Student: The target is a thioesterase from Bacteroidota.

Target sequence: MEKVKIILPANSPDFECIIPVRVGDINYGGHVGNDSMVSFLHEARVQFLASMGYTEFDIEGIGLIQADLMVRYKNEAFLADNLSCKIFFTNFSSRSFDMLCQISTQRDGQIIIIAEAKTGLVCYDYKTKSIAHLPEKFKTRFSKN

Starting minibinder: MDEEEKKEIFEELSKAVSRISPYDLDPDSDDIISVEFEAEGNRFQIYLYVEGGDIVIYQRDLDIDEDEI

The two are predicted to dock like this:
Amino acid sequence: MEKVKIILPANSPDFECIIPVRVGDINYGGHVGNDSMVSFLHEARVQFLASMGYTEFDIEGIGLIQADLMVRYKNEAFLADNLSCKIFFTNFSSRSFDMLCQISTQRDGQIIIIAEAKTGLVCYDYKTKSIAHLPEKFKTRFSKN
Amino acid sequence: MDEEEKKEIFEELSKAVSRISPYDLDPDSDDIISVEFEAEGNRFQIYLYVEGGDIVIYQRDLDIDEDEI
Repeated sequence: MEKVKIILPANSPDFECIIPVRVGDINYGGHVGNDSMVSFLHEARVQFLASMGYTEFDIEGIGLIQADLMVRYKNEAFLADNLSCKIFFTNFSSRSFDMLCQISTQRDGQIIIIAEAKTGLVCYDYKTKSIAHLPEKFKTRFSKN
Repeated sequence: MDEEEKKEIFEELSKAVSRISPYDLDPDSDDIISVEFEAEGNRFQIYLYVEGGDIVIYQRDLDIDEDEI
């Protein structure tokens, strides 16, 4: 299996949100579980889409499904953390794009990187249950020439 | 797939990731843990390994044809 690299753009994120860690996110080891981290990535994606008036079922008339997910866990997160989630939509094709996310927290005046992720997203027509073309109005929001 | 089907797939993904979370991977190991699961008629595969000191989880939907995207 080819090793995965997640390279975050140097520019400002397309979206940023804060997600607090809750008691239910903590595993027996006293830290945020790997499954909770997947849930945080999903929550951040939903918030970003909502900030544009979209849902995962409707981005300009077409929905999204997840083709793959890669998460690299760098440091543990704990109950006291507020997780900063920086999102970049990138790697657009005719039918898909990637969501890059960096999750961090601030502890004792220092930024700690918790995880980095790449989610492969595919446009999907829920009516026909088939892969669909990326809506041009959606793509132009992220166009940088 | 409707909203309820999508929620079920996401719940099964979370459960599958949780089932592999208790494994304590040796950071010096080249081992890859692989789990396959099925939710709402789709097959998924999860790989868990260590690279460069980081734990890596890679999940993919086996029923999405990579040549179509």

Tutor: All the structures and changes in binding here are computed predictions, not measurements.

Student: How does the binder mutant V17M+I32L fare? Helix residue Val17 rests against the target's Asn34, Asp35 and Val38, while loop residue Ile32 grazes target Met1.

Tutor: It is predicted to be neutral, so the starting design stays the running best. Met17 keeps only Asn34, while Leu32 settles against Met1. Small losses and gains may cancel.

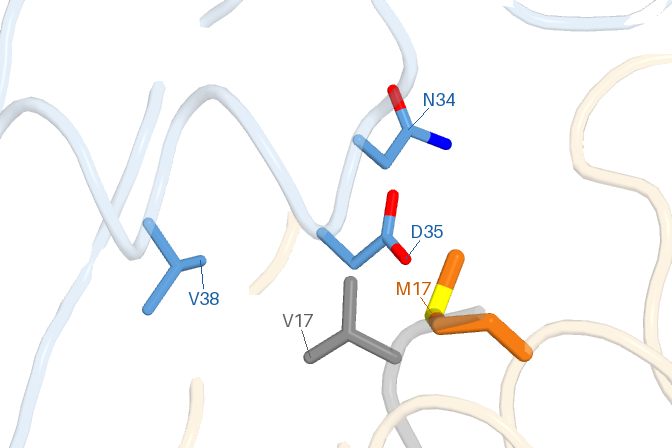
V17M beside target Asn34, Asp35 and Val38, with the old side chain gray, the new one orange and target residues blue. Here and below, any dashes link polar atoms that lie close in one sampled model; the discussion ignores those that don't recur across predictions.

Student: What about S21N+V56K? Ser21, in a loop, has no lasting contact, and strand residue Val56 lies against the target's Met70 and Arg72.

Tutor: That is a much poorer predicted binder, with no reliable pose to inspect. Lysine would put positive charge beside Arg72, a plausible cause, though S21N may contribute.

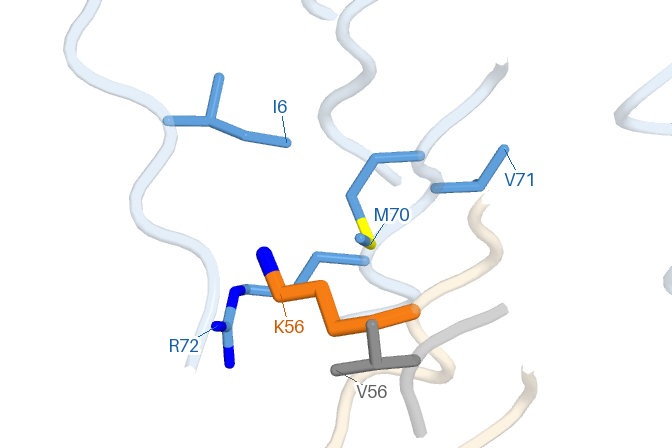
V56K overlaid on the earlier pose, with target Ile6, Met70, Val71 and Arg72.

Student: And E51K+E68M? Strand residue Glu51 forms salt bridges with target Lys3 and Arg72, and the loop backbone at Glu68 hydrogen-bonds to target Arg95.

Tutor: A large predicted loss, and the binder's placement becomes uncertain. Reversing the charge at 51 probably turns attraction into repulsion, but the two mutations cannot be separated.

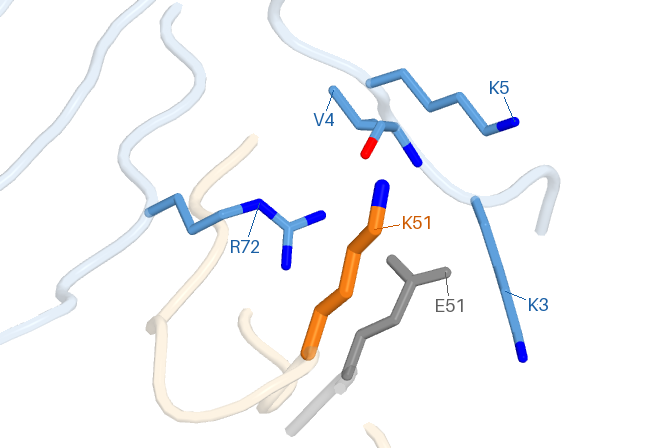
E51K overlaid on the earlier pose, with target Lys3, Val4, Lys5 and Arg72.

Student: In F10K+R60Y, helix residue Phe10 starts against the target's Val38 and His42, and strand residue Arg60 skims target Ala67 and Asp68. What happens?

Tutor: It ranks far worse, without a dependable pose. Lysine is likely a poor substitute for a ring on that partly nonpolar patch, and tyrosine removes a positive charge near Asp68.

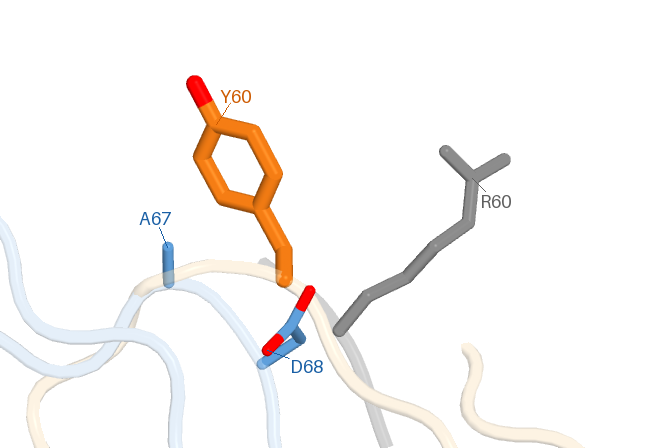
R60Y overlaid on the earlier pose, with target Ala67 and Asp68.

Student: E3Q+E51N swaps acids for amides. Helix residue Glu3 touches target Phe57, and Glu51 pairs with target Lys3 and Arg72.

Tutor: This mutant is predicted to be deleterious. Its pose is too uncertain to read, but asparagine cannot form salt bridges, which may account for the loss.

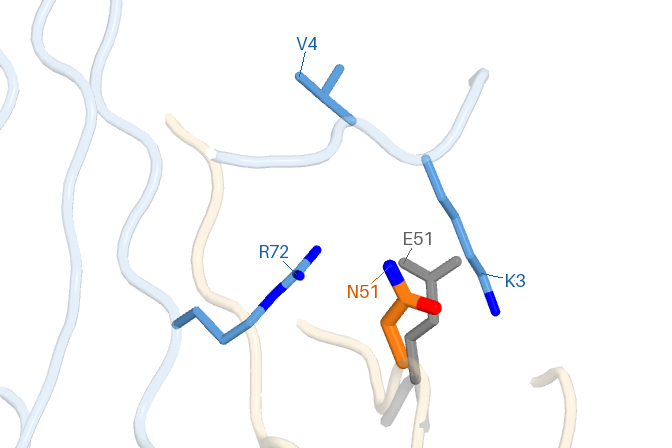
E51N with target Lys3, Val4 and Arg72.

Student: How about Q59E+R60W? Strand residue Gln59 hydrogen-bonds to target Gln66 and pairs its backbone with target Leu69. Arg60 lies near target Asp68.

Tutor: Predicted binding falls sharply, and no trustworthy pose emerges. Adding an acid and removing a base both make this stretch more negative, which may suit Asp68 badly.

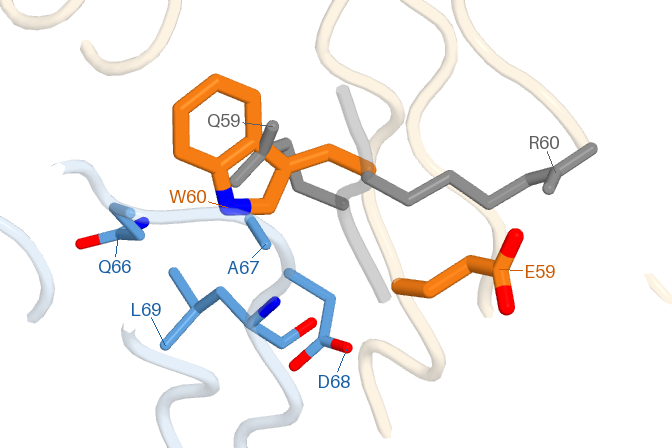
Q59E+R60W with target Gln66, Ala67, Asp68 and Leu69.

Student: S14T+Q59Y also replaces Gln59, the partner of target Gln66 and Leu69. Ser14, on the helix, just brushes target Asp35 and Ser39.

Tutor: It is a much better predicted binder and becomes the running best. Tyr59 keeps the backbone pairing and lies against the target's Gln66, Asp68 and Leu69, while Thr14 remains only lightly engaged. The ring's broader contact probably matters most, although neither mutation appears alone.

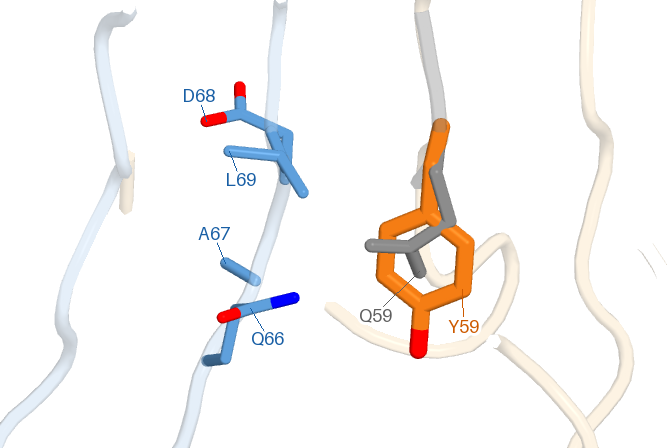
Q59Y with target Gln66, Ala67, Asp68 and Leu69.

Student: On that background, what does F10V+Y47K do? Phe10 now covers target Val38, Ser39 and His42, and strand residue Tyr47 touches target Met1.

Tutor: It ranks far worse. Lys47 still meets Met1, but Val10 hardly reaches His42 and loses the other two. Valine seems too small to cover this face of the target's helix.

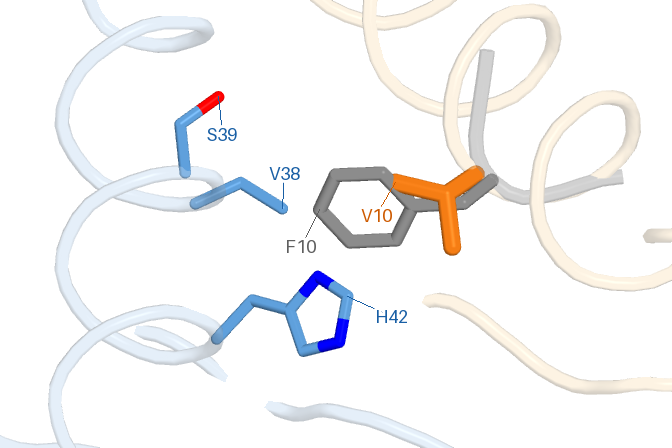
F10V with target Val38, Ser39 and His42.

Student: And E51D+E68F? In the running best, Glu51 holds target Arg72 by a salt bridge and a backbone hydrogen bond. Glu68 only grazes target Arg95 and Ile131.

Tutor: A predicted gain, and both mutations join the running best. Asp51 preserves both bonds and nestles against Arg72. Phe68 lies on the target's Arg95, Val122 and Ile131. Likely the shorter acid still does its job while the ring covers nonpolar surface that glutamate left unused.

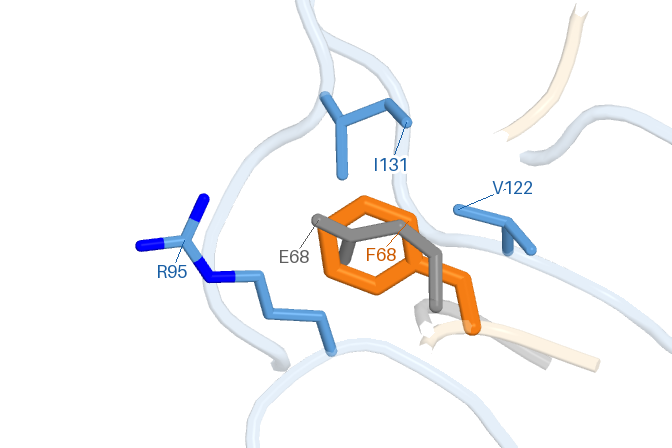
E68F with target Arg95, Val122 and Ile131.

Student: What of V17L+D51N? Val17 touches target Asn34, Asp35 and Val38, and Asp51 has its salt bridge to target Arg72.

Tutor: The pair is predicted to be strongly deleterious. Leu17 loses Asn34, and Asn51 hydrogen-bonds to Arg72 without the salt bridge. New contacts from binder residues 20, 22 and 23 do not compensate. Every mutant lacking an acid at 51 has ranked worse, so the charge probably matters.

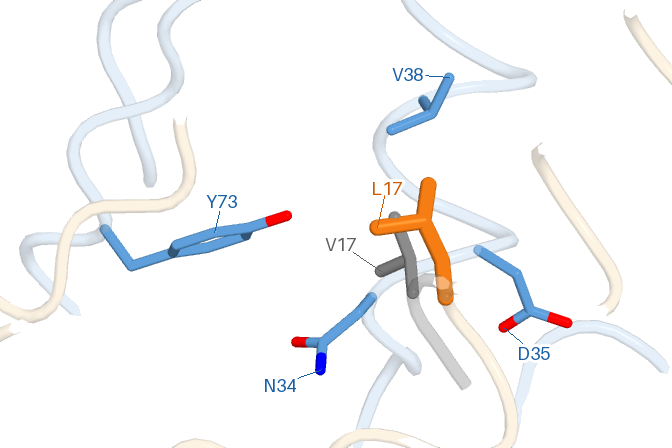
V17L with target Asn34, Asp35, Val38 and Tyr73.

Student: In D2V+F10M, loop residue Asp2 starts in faint contact with target Tyr126, and Phe10 spans target Val38, Ser39 and His42.

Tutor: The result is a large predicted loss. Val2 gains closer contact with Tyr126, but Met10 retains only His42, and the binder's Met1 lets go of target Ile65 and Tyr124. A flexible nonpolar chain apparently cannot replace the ring, though the altered N-terminus may share the blame.

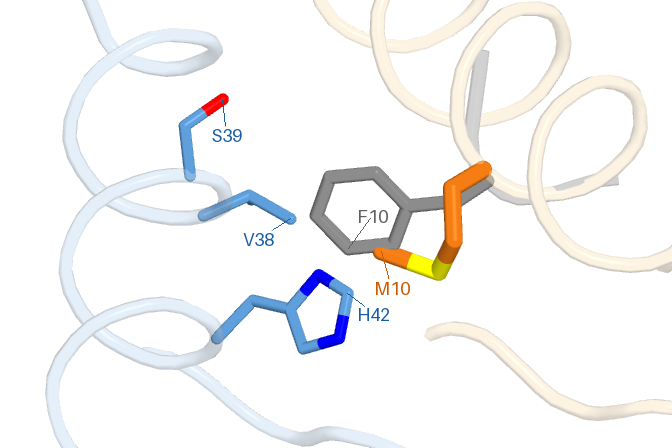
F10M with target Val38, Ser39 and His42.

Student: How does I57Y+R60Y rank? Strand residue Ile57 pairs its backbone with target Val71 and touches target Tyr73, while Arg60 rests on target Asp68.

Tutor: Far worse. Tyr57 keeps its contacts and adds a hydrogen bond to target Asn34, and Tyr60 still touches Asp68. However, the binder's Tyr59 loses target Gln66 and Asp68. The extra rings may unsettle the strand, and the favorable charge at 60 is gone.

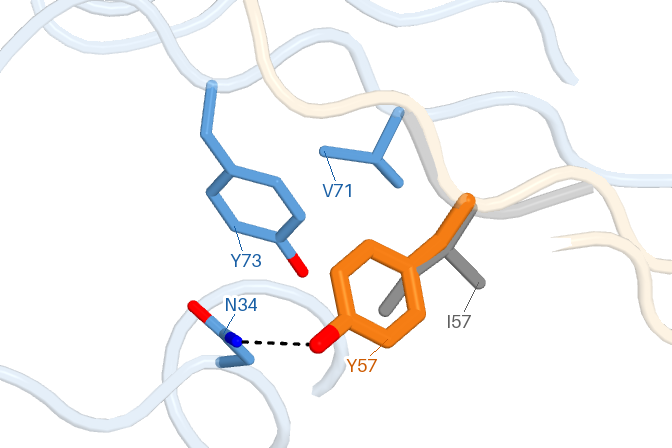
I57Y with target Asn34, Val71 and Tyr73.

Student: What about T14I+S18I, both on the helix? Thr14 lightly touches target Asp35, Val38 and Ser39, and Ser18 sits against Asp35.

Tutor: It is a poorer predicted binder. Ile14 stays marginal, Ile18 contacts target Asn34 instead, and contacts rearrange around the binder's N-terminus. Bulkier nonpolar groups beside Asp35 may shift the helix.

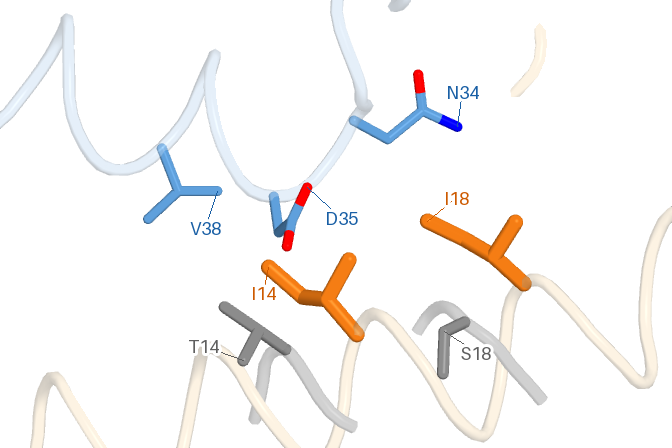
T14I+S18I with target Asn34, Asp35 and Val38, the old binder overlaid on the new pose.

Student: And I57Y+D61Q? Ile57 meets target Val71 and Tyr73, while Asp61, further along the strand, touches target Ala67 and pairs with its backbone.

Tutor: A predicted loss. Gln61 keeps the same contacts and Tyr57 again bonds to target Asn34, so the contacts offer no explanation. Both mutants containing I57Y rank worse, which casts suspicion on it without isolating it.

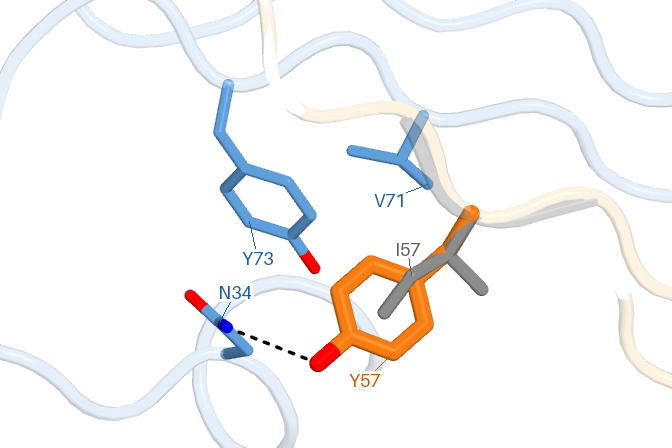
I57Y alongside target Asn34, Val71 and Tyr73.

Student: How does L13I+I32E do? Helix residue Leu13 touches target Val38, and Ile32 skims target Met1 and Lys3.

Tutor: It is predicted to be beneficial and takes over as the running best. Ile13 has no lasting target contact and Glu32 only brushes Met1, so their direct contacts don't explain the gain. The effect may be indirect: the binder's Asp54 now lies against target Lys74, Ile57 against Asn34, and Tyr59 hydrogen-bonds to Gln66, though some contacts with Ala67 and Asp68 fade.

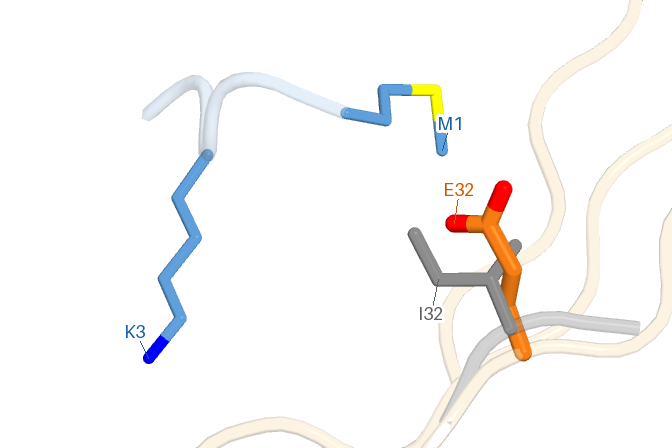
I32E with target Met1 and Lys3.

Student: What about F10R+R19L? Phe10 covers target Val38, Ser39 and His42, whereas helix residue Arg19 makes no regular contact.

Tutor: That is a much poorer predicted binder. Arg10 reaches only His42, and Leu19 stays out of the interface. As with the other replacements for Phe10, losing the ring is the likely cause.

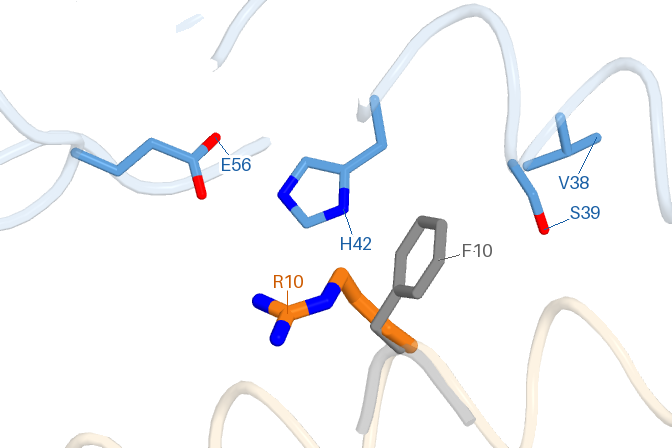
F10R with target Val38, Ser39, His42 and Glu56.

Student: Which design is best overall?

Tutor: The one carrying L13I+S14T+I32E+E51D+Q59Y+E68F. It ranks far better than the start, and its interface is predicted with confidence.

Final sequence: MDEEEKKEIFEEITKAVSRISPYDLDPDSDDEISVEFEAEGNRFQIYLYVDGGDIVIYYRDLDIDEDFI

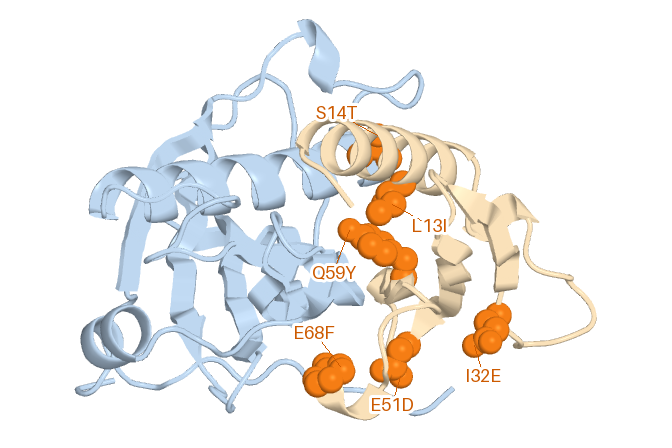
The final complex, with the target pale blue, the binder pale orange and side chains changed from the start as orange spheres.

Student: So what does this target want from a binder?

Tutor: The predictions favor a strand that pairs with the target's own, with binder residues 55, 57, 59 and 61 making backbone hydrogen bonds to target Tyr73, Val71, Leu69 and Ala67. Along it, they favor valine at 56, isoleucine at 57, tyrosine at 59 and arginine at 60, beside target Asp68. An acid at 51 suits target Arg72, and the binder's Asp54, never varied, bridges to Arg72 and Lys74.

On the binder's helix, they favor phenylalanine at 10 against target Val38, Ser39 and His42, with small residues at 14 and 18 near Asp35. A phenylalanine at loop position 68 covers target Arg95, Val122 and Ile131.

They argue against replacing Phe10, removing the acid at 51, placing lysine at 56 or glutamate at 59, and putting aromatic rings at 57 or 60. Since mutations always came in pairs, each preference is an inference, best supported where several mutants agree, as at positions 10, 51 and 60.